Substitutions in a minibinder against the Peptostreptococcus MarR protein

The target is the multiple antibiotic resistance protein MarR from Peptostreptococcus.

Target sequence: MQNSIETTISFLVKSLPKLFNDFYLEDIKKFISDKNVNKTQLRALTFIKNYGAINMTELCNMLNIEKGSLTTMIDDLVEKGYVERVNDKKDRRRYIIVMTEAGDVLSDNFMTYLKGSLEQKMERIGMDKMSSLVGSMENIINITESISAK

Starting minibinder sequence: GGDDDEARAERERELLRQLEEFGADLYEDSWDYLQENYSERKIRELLRRAIEQGDGEDDPDDEEEAAAMRAARAYLRASRAFLRMLPALVRYLQ

Backbone model:
């Protein structure tokens, strides 16, 4: 138990930041380097794509940002042509946010980019080591959740 | 075949769900805050407390310690979200 906790903490402090950088952060930074959106806007597009249509309150909660900040971000995404505000059919005083074709293309390109980058990493690392890494990540999740449930 | 297509569609839906839960900004902000304000020894202590106490514990009365614990809990949540997202991506590719 105590050795597992210490190993988990060491992983969180020493290893995980490098994995996050190498497996995700560098990819997203590279992807957006020639785009006119930031990381938070790209995450918002992911939410809108998954739900198909989403209201401002739901999106605020999911992004964990203030409504004023979200309004500014959505205004920018609308101006750039990635999303639209449309009236909610059930409550015409409210707006829902929907993806445009350009927003869908950007989101699809991001997903394709992540897939391609991971495929290259898997080719270098090999499937056996990658499967082991996945299993280790699942174990770390379980340790952090199981201990706190006590 | 149709069974393979359904399985891939389900893995894609799971990946999208994990991408919804994971925020690169949240991970970076929480890690940067901890590194900018605390030694590695203190960060390890805060994370141990966050793991052992969980999300249900009240904040400490001391405002500075409360901020430290909130940052450690935020980092732990963001870390778990990343650890869920990457396996989902690997499974989707296979």
């Amino acid at each position: 138990m105590q050795n597992s906790i210490e190993t988990t903490i060491s992983f969180l402090v020493k290893s995980l930041p490098k994995l996050f950088n190498d497996f995700y952060l560098e990819d997203i930074k590279k992807f957006i380097s020639d785009k006119n959106v930031n990381k938070t806007q790209l995450r918002a597009l992911t939410f809108i794509k998954n739900y198909g249509a989403i209201n401002m309150t739901e999106l605020c909660n999911m992004l964990n940002i203030e409504k004023g900040s979200l309004t500014t971000m959505i205004d920018d995404l609308v101006e750039k042509g990635y999303v639209e505000r449309v009236n909610d059919k059930k409550d015409r005083r409210r707006y829902i946010i929907v993806m445009t074709e350009a927003g869908d293309v950007l989101s699809d390109n991001f997903m394709t980019y992540l897939k391609g980058s991971l495929e290259q990493k898997m080719e270098r690392i090999g499937m056996d080591k990658m499967s082991s890494l996945v299993g280790s990540m699942e174990n770390i999740i379980n340790i952090t959740e199981s201990i706190s449930a006590k | 075949g149709g069974d393979d297509d359904e399985a891939r569609a389900e893995r894609e839906r799971e990946l999208l769900r994990q991408l919804e839960e994971f925020g690169a900004d949240l991970y970076e902000d929480s890690w940067d805050y901890l590194q900018e304000n605390y030694s590695e020894r203190k960060i390890r202590e805060l994370l141990r407390r966050a793991i052992e106490q969980g999300d249900g514990e009240d904040d400490p009365d001391d405002e500075e310690e409360a901020a430290a614990m909130r940052a450690a809990r935020a980092y732990l949540r963001a870390s778990r979200a990343f650890l869920r997202m990457l396996p989902a991506l690997v499974r989707y590719l296979q």

All structures and binding outcomes described here come from computation rather than experiment.

The first mutant, with leucine in place of both Ala24 and Val90, is built from the starting design and is predicted to bind neither more nor less strongly. Binder position 24 keeps target Phe20 but trades Tyr24 for Lys39, while position 90 trades target Val134 for Met122. The larger side chains seem merely to redistribute the packing, and the starting design remains the running best.

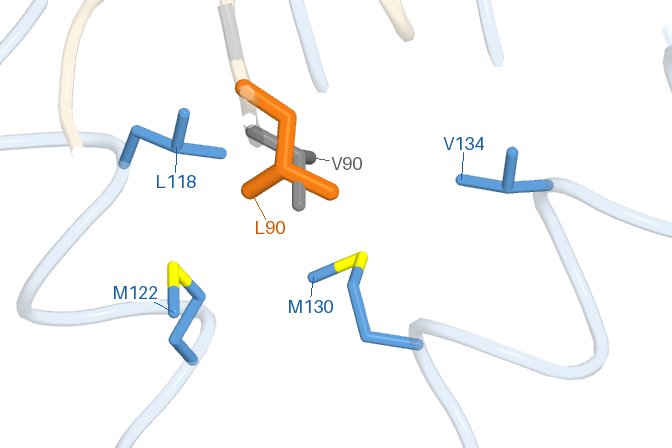
Leucine in place of binder Val90 beside target Leu118, Met122, Met130 and Val134, with the old side chain gray, the new one orange and the target residues blue. Dashes in these pictures mark polar contacts in a single prediction; the text follows the consensus of the predictions, so the two can differ.

With lysine in place of Trp31, the modelled complex holds together as before. The tryptophan lies against target Val13 and Pro17, whereas lysine reaches only Pro17. The large ring thus appears dispensable, but with nothing gained it stays.

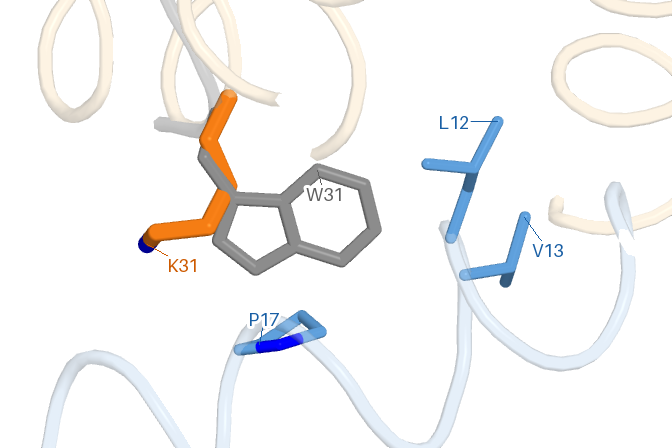
Lysine in place of binder Trp31, with target Leu12, Val13 and Pro17.

Relative to the running best, aspartate in place of Gly23 and leucine in place of Glu52 give a better predicted binder. The loop glycine only grazes target Arg43, whereas aspartate rests against it and forms a salt bridge. In the binder's third helix, leucine settles onto target Ile5, which the glutamate hardly reaches. Pairing opposite charges and joining nonpolar surfaces could each help, and both substitutions are carried forward.

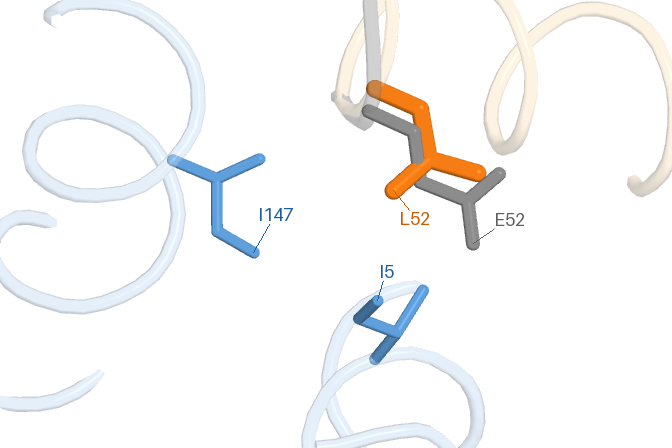
Leucine in place of binder Glu52, with target Ile5 and Ile147.

A mutant with leucine in place of Met85 and alanine in place of Leu93 is built from the new running best, and is computed to be the stronger binder. Position 85 still meets target Tyr24. Alanine keeps target Leu118 but gives up Lys115, Glu119 and Met122. Nearby, binder Val90 regains contact with target Leu118, and binder Tyr92 loses a hydrogen bond to target Lys115. Less bulk may let the fourth helix sit more comfortably, though the contacts do not clearly explain the gain. Both substitutions are kept.

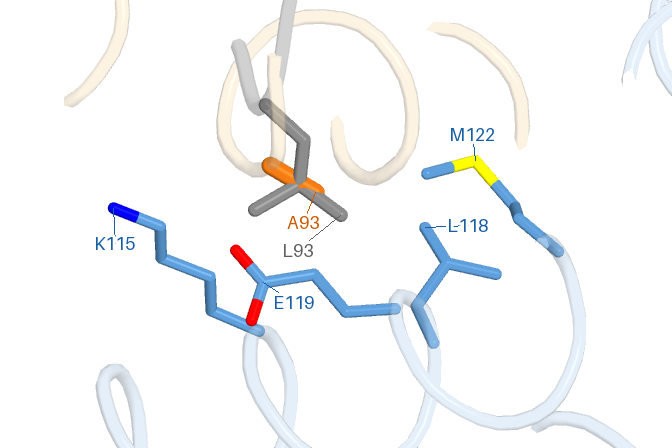
Alanine in place of binder Leu93, with target Lys115, Leu118, Glu119 and Met122.

With aspartate in place of Gly2, the complex is expected to stay as it was. Neither residue makes lasting contact with the target from the binder's amino terminus, so the new charge presumably has no partner. Glycine is retained.

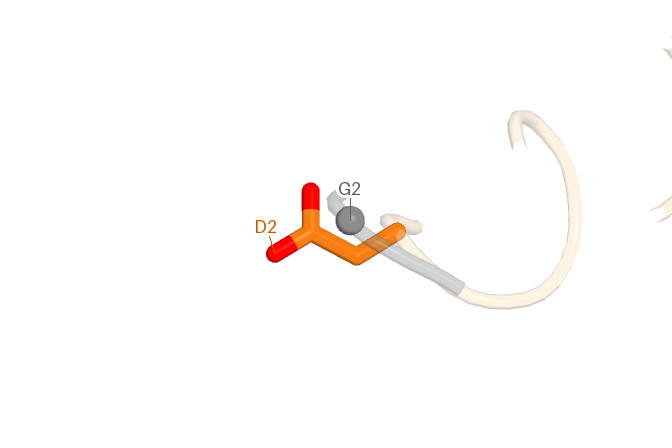
Aspartate in place of binder Gly2, with no target residue near enough to draw.

Compared with the running best, methionine in place of Val90 yields an equivalent predicted binder. Both side chains nestle against target Leu118, Met130 and Val134. Valine seems to serve this hydrophobic patch as well as the longer, more flexible methionine, and it stays.

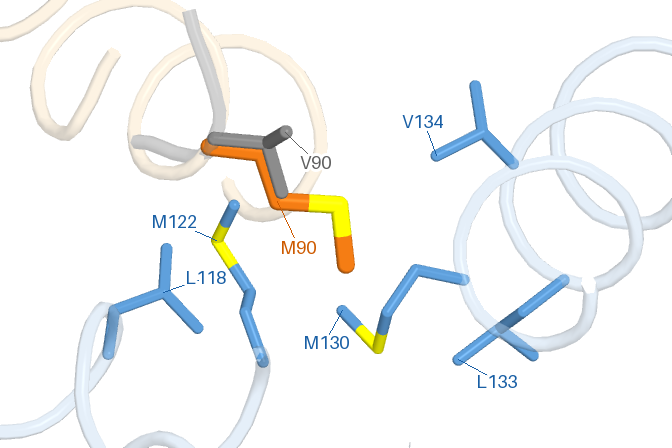
Methionine in place of binder Val90, with target Leu118, Met122, Met130, Leu133 and Val134.

The mutant with alanine in place of Glu20 is built from the running best and is predicted to bind more strongly. Glutamate hydrogen-bonds to target Asn50 and Tyr51; alanine gives up these bonds but keeps the backbone hydrogen bond to target Arg43 and the contact with Phe47. Next door, binder Leu19 now reaches target Thr46 and Phe110. A small, helix-favoring residue may let the first helix seat better while avoiding the cost of partly burying a charge. This mutant becomes the running best.

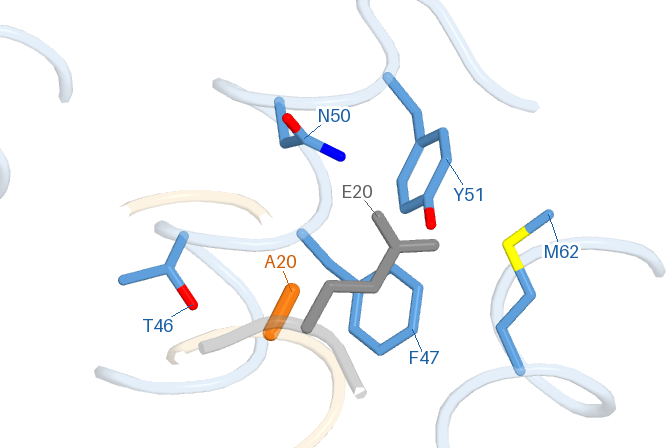
Alanine in place of binder Glu20, with target Thr46, Phe47, Asn50 and Tyr51.

With glutamine in place of Leu16 and phenylalanine in place of Tyr27, the modelled complex is about as strong as before. Glutamine holds target Lys49 and Met111 but loses Thr46 and Asn50, while phenylalanine adds target Pro17 to the tyrosine's partners, Leu16 and Phe20. Binder Leu19 also shifts from target Thr46 and Phe110 to Met111. Gains and losses may offset each other, and neither substitution is kept.

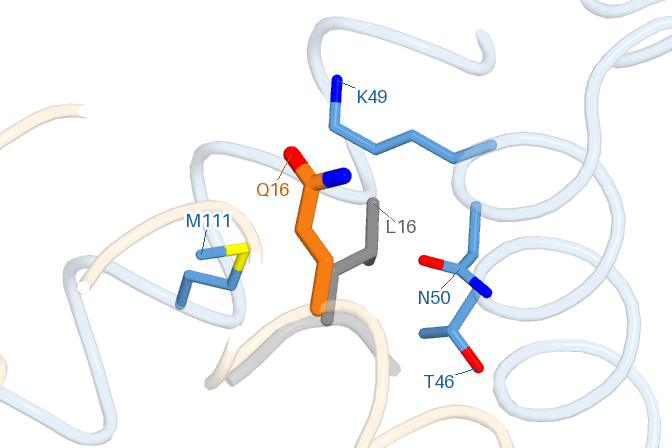
Glutamine in place of binder Leu16, with target Thr46, Lys49, Asn50 and Met111.

Relative to the running best, methionine in place of Leu16 and isoleucine in place of Arg17 make a binder of similar computed strength. Methionine preserves the leucine's contacts with target Thr46, Lys49, Asn50 and Met111, and position 17 only brushes target Asn50 either way. So little change in packing plausibly accounts for the result, and the pair is set aside.

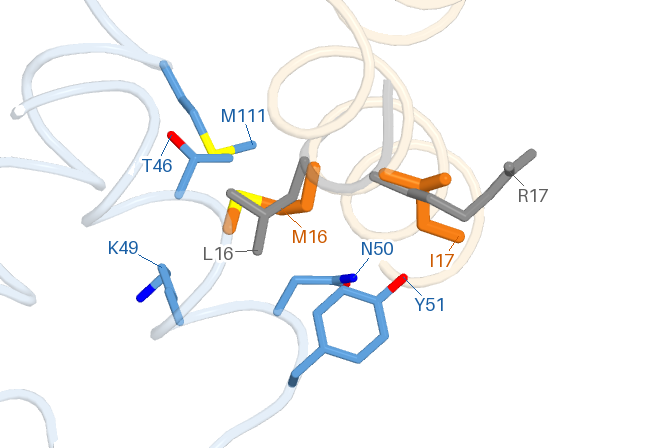
Methionine in place of binder Leu16 and isoleucine in place of Arg17, with target Thr46, Lys49, Asn50, Tyr51 and Met111.

A mutant with valine in place of Arg48 and alanine in place of Leu76, made from the running best, is neither stronger nor weaker in the prediction. Valine forfeits the salt bridge to target Glu6 but keeps Ile9 and adds Ile5. Alanine removes only marginal contacts with target Leu12 and Thr144. A new salt bridge between binder Arg80 and target Glu145 may help to compensate. The running best is unchanged.

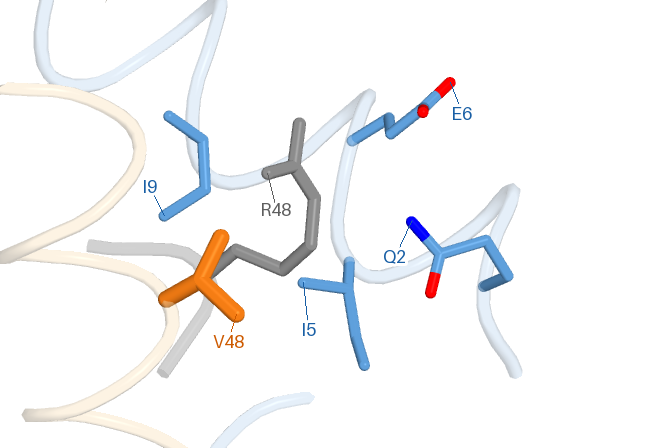
Valine in place of binder Arg48, with target Gln2, Ile5, Glu6 and Ile9.

With arginine in place of Glu28 and alanine in place of Ile51, the complex is predicted to hold much as before. Glutamate lies along target Phe20 and Leu25 and pairs with Lys39, whereas arginine brings a like charge near target Lys29 and Lys39. Alanine largely withdraws from target Thr144 and Ile147. Both changes look unfavorable, and the contacts do not explain why they are tolerated. Neither is adopted.

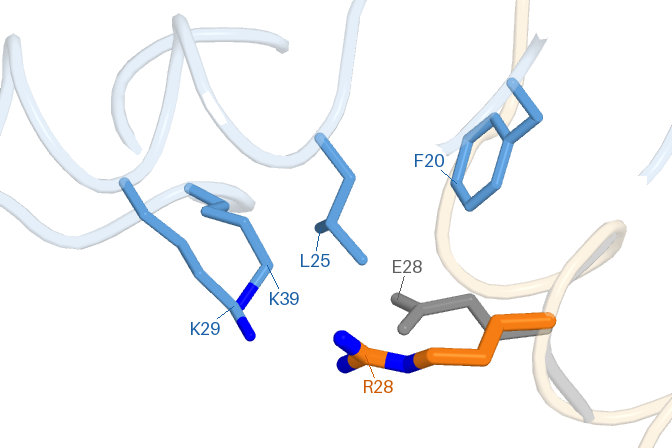
Arginine in place of binder Glu28, with target Phe20, Leu25, Lys29 and Lys39.

Against the running best, lysine in place of Glu28 and methionine in place of Leu52 give an equivalent modelled binder. Lysine loses the salt bridge to target Lys39 and only skims Phe20, while methionine takes over the contact with target Ile5. That salt bridge again appears to contribute little, and the running best stands.

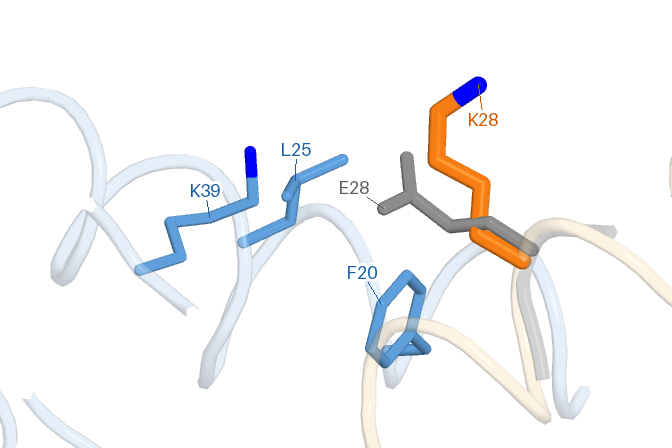
Lysine in place of binder Glu28, with target Phe20, Leu25 and Lys39.

The mutant with tryptophan in place of both Leu52 and Val90 is built from the running best and is expected to bind about equally well. Position 52 moves from target Ile5 to Ile147. At position 90 the ring keeps the valine's partners and spreads onto target Met122, Met127 and Ser131, while binder Tyr92 loses target Met111. Broader contact does not seem sufficient for a gain, and neither tryptophan is kept.

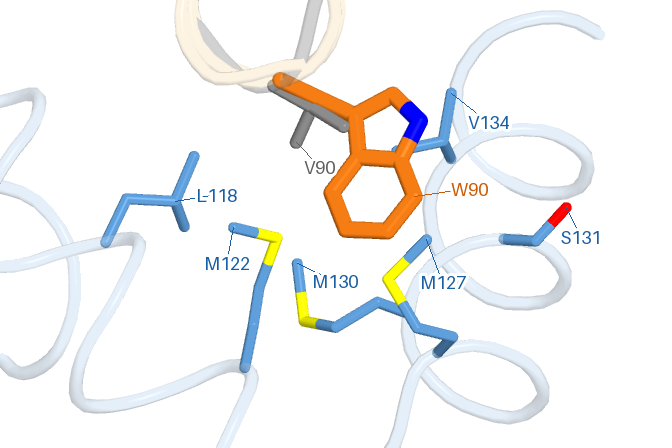
Tryptophan in place of binder Val90, with target Leu118, Met122, Met127, Met130, Ser131 and Val134.

With methionine in place of Glu28 and glutamate in place of Leu52, the computed complex keeps its strength. Methionine covers target Phe20 and Leu25 without a salt bridge, and the restored glutamate scarcely reaches target Ile5. This hints that binder Asp23 mattered more than Leu52 when they entered together, although the accompanying methionine could mask a loss. The running best is retained.

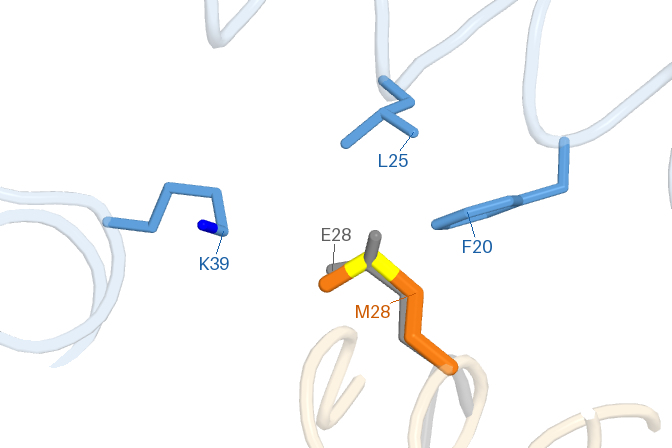
Methionine in place of binder Glu28, with target Phe20, Leu25 and Lys39.

Relative to the running best, serine in place of Arg84 leaves predicted binding about the same. Arginine leans on target Ile141 and forms a salt bridge with Glu145; serine keeps only a faint contact with that isoleucine. The ion pair may be worth little in competition with water, but its removal brings no advantage and arginine stays.

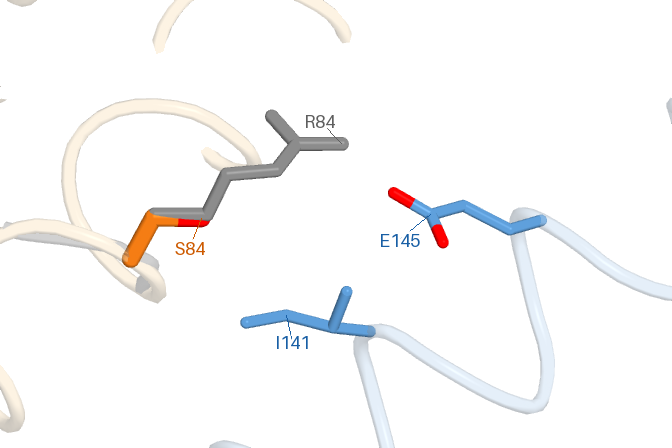
Serine in place of binder Arg84, with target Ile141 and Glu145.

A mutant with serine in place of Phe82 and proline in place of Leu89 is built from the running best, and is predicted to be by far the weaker binder. Phenylalanine sits among target Leu16, Leu19, Phe20 and Tyr24, of which the small, polar serine retains only Phe20. Proline keeps target Leu118 and exchanges Leu114 for Tyr24, but cannot donate a backbone hydrogen bond within the fourth helix. Binder Phe22 and Ala24 also lose contact with target Tyr24 and Phe20, respectively. An unfilled hydrophobic site, a distorted helix or both could be responsible, and the pair is rejected.

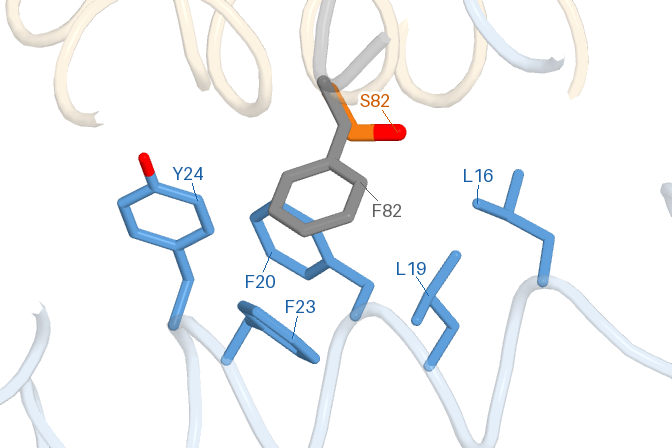
Serine in place of binder Phe82, with target Leu16, Leu19, Phe20, Phe23 and Tyr24.

With tyrosine in place of Val90, the modelled complex neither strengthens nor weakens. Tyrosine keeps target Met130 and Val134 and swaps Leu118 for Met122. This methionine-rich surface is probably pliable enough to accept side chains of many sizes without preferring any, and valine remains.

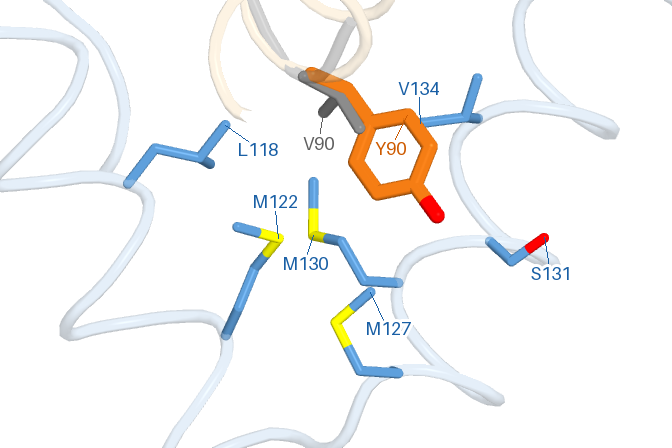
Tyrosine in place of binder Val90, with target Leu118, Met122, Met130 and Val134.

The overall best design carries alanine in place of Glu20, aspartate in place of Gly23, leucine in place of both Glu52 and Met85, and alanine in place of Leu93. It is predicted to bind far better than the starting design, and its interface is modelled with confidence.

Its sequence is: GGDDDEARAERERELLRQLAEFDADLYEDSWDYLQENYSERKIRELLRRAILQGDGEDDPDDEEEAAAMRAARAYLRASRAFLRLLPALVRYAQ

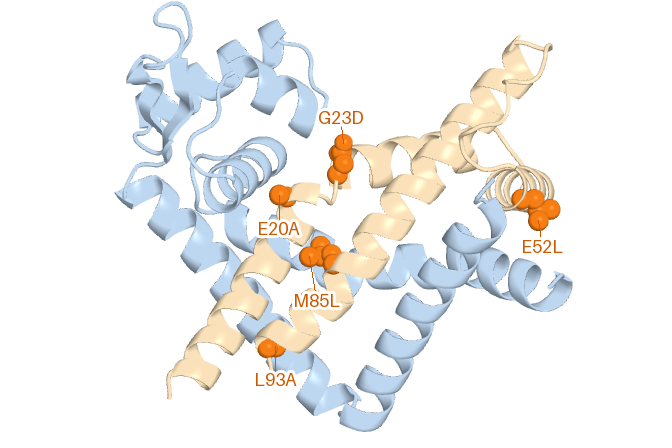
The whole final complex, with the target pale blue, the binder pale orange and the side chains that differ from the start as orange spheres.

For this target, the predictions favor a hydrophobic face on an unbroken fourth helix. Binder Phe82 occupies the site formed by target Leu16, Leu19, Phe20 and Tyr24, and binder Leu89 meets target Leu114 and Leu118. Binder Phe22, Leu83, Leu86 and Pro87 extend the nonpolar interface, although no mutant tests them. Around target Arg43 and Phe47, the predictions favor a small residue at binder position 20 and probably an acidic one at 23. Leucine at 85 and alanine at 93 are favored as a pair, while the case for leucine at 52 is weaker.

Little predicted affinity comes from enlarging binder position 90, and the salt bridges made by positions 28, 48 and 84 appear dispensable in the mutants examined. The change to avoid is a small polar residue at position 82 combined with proline at 89.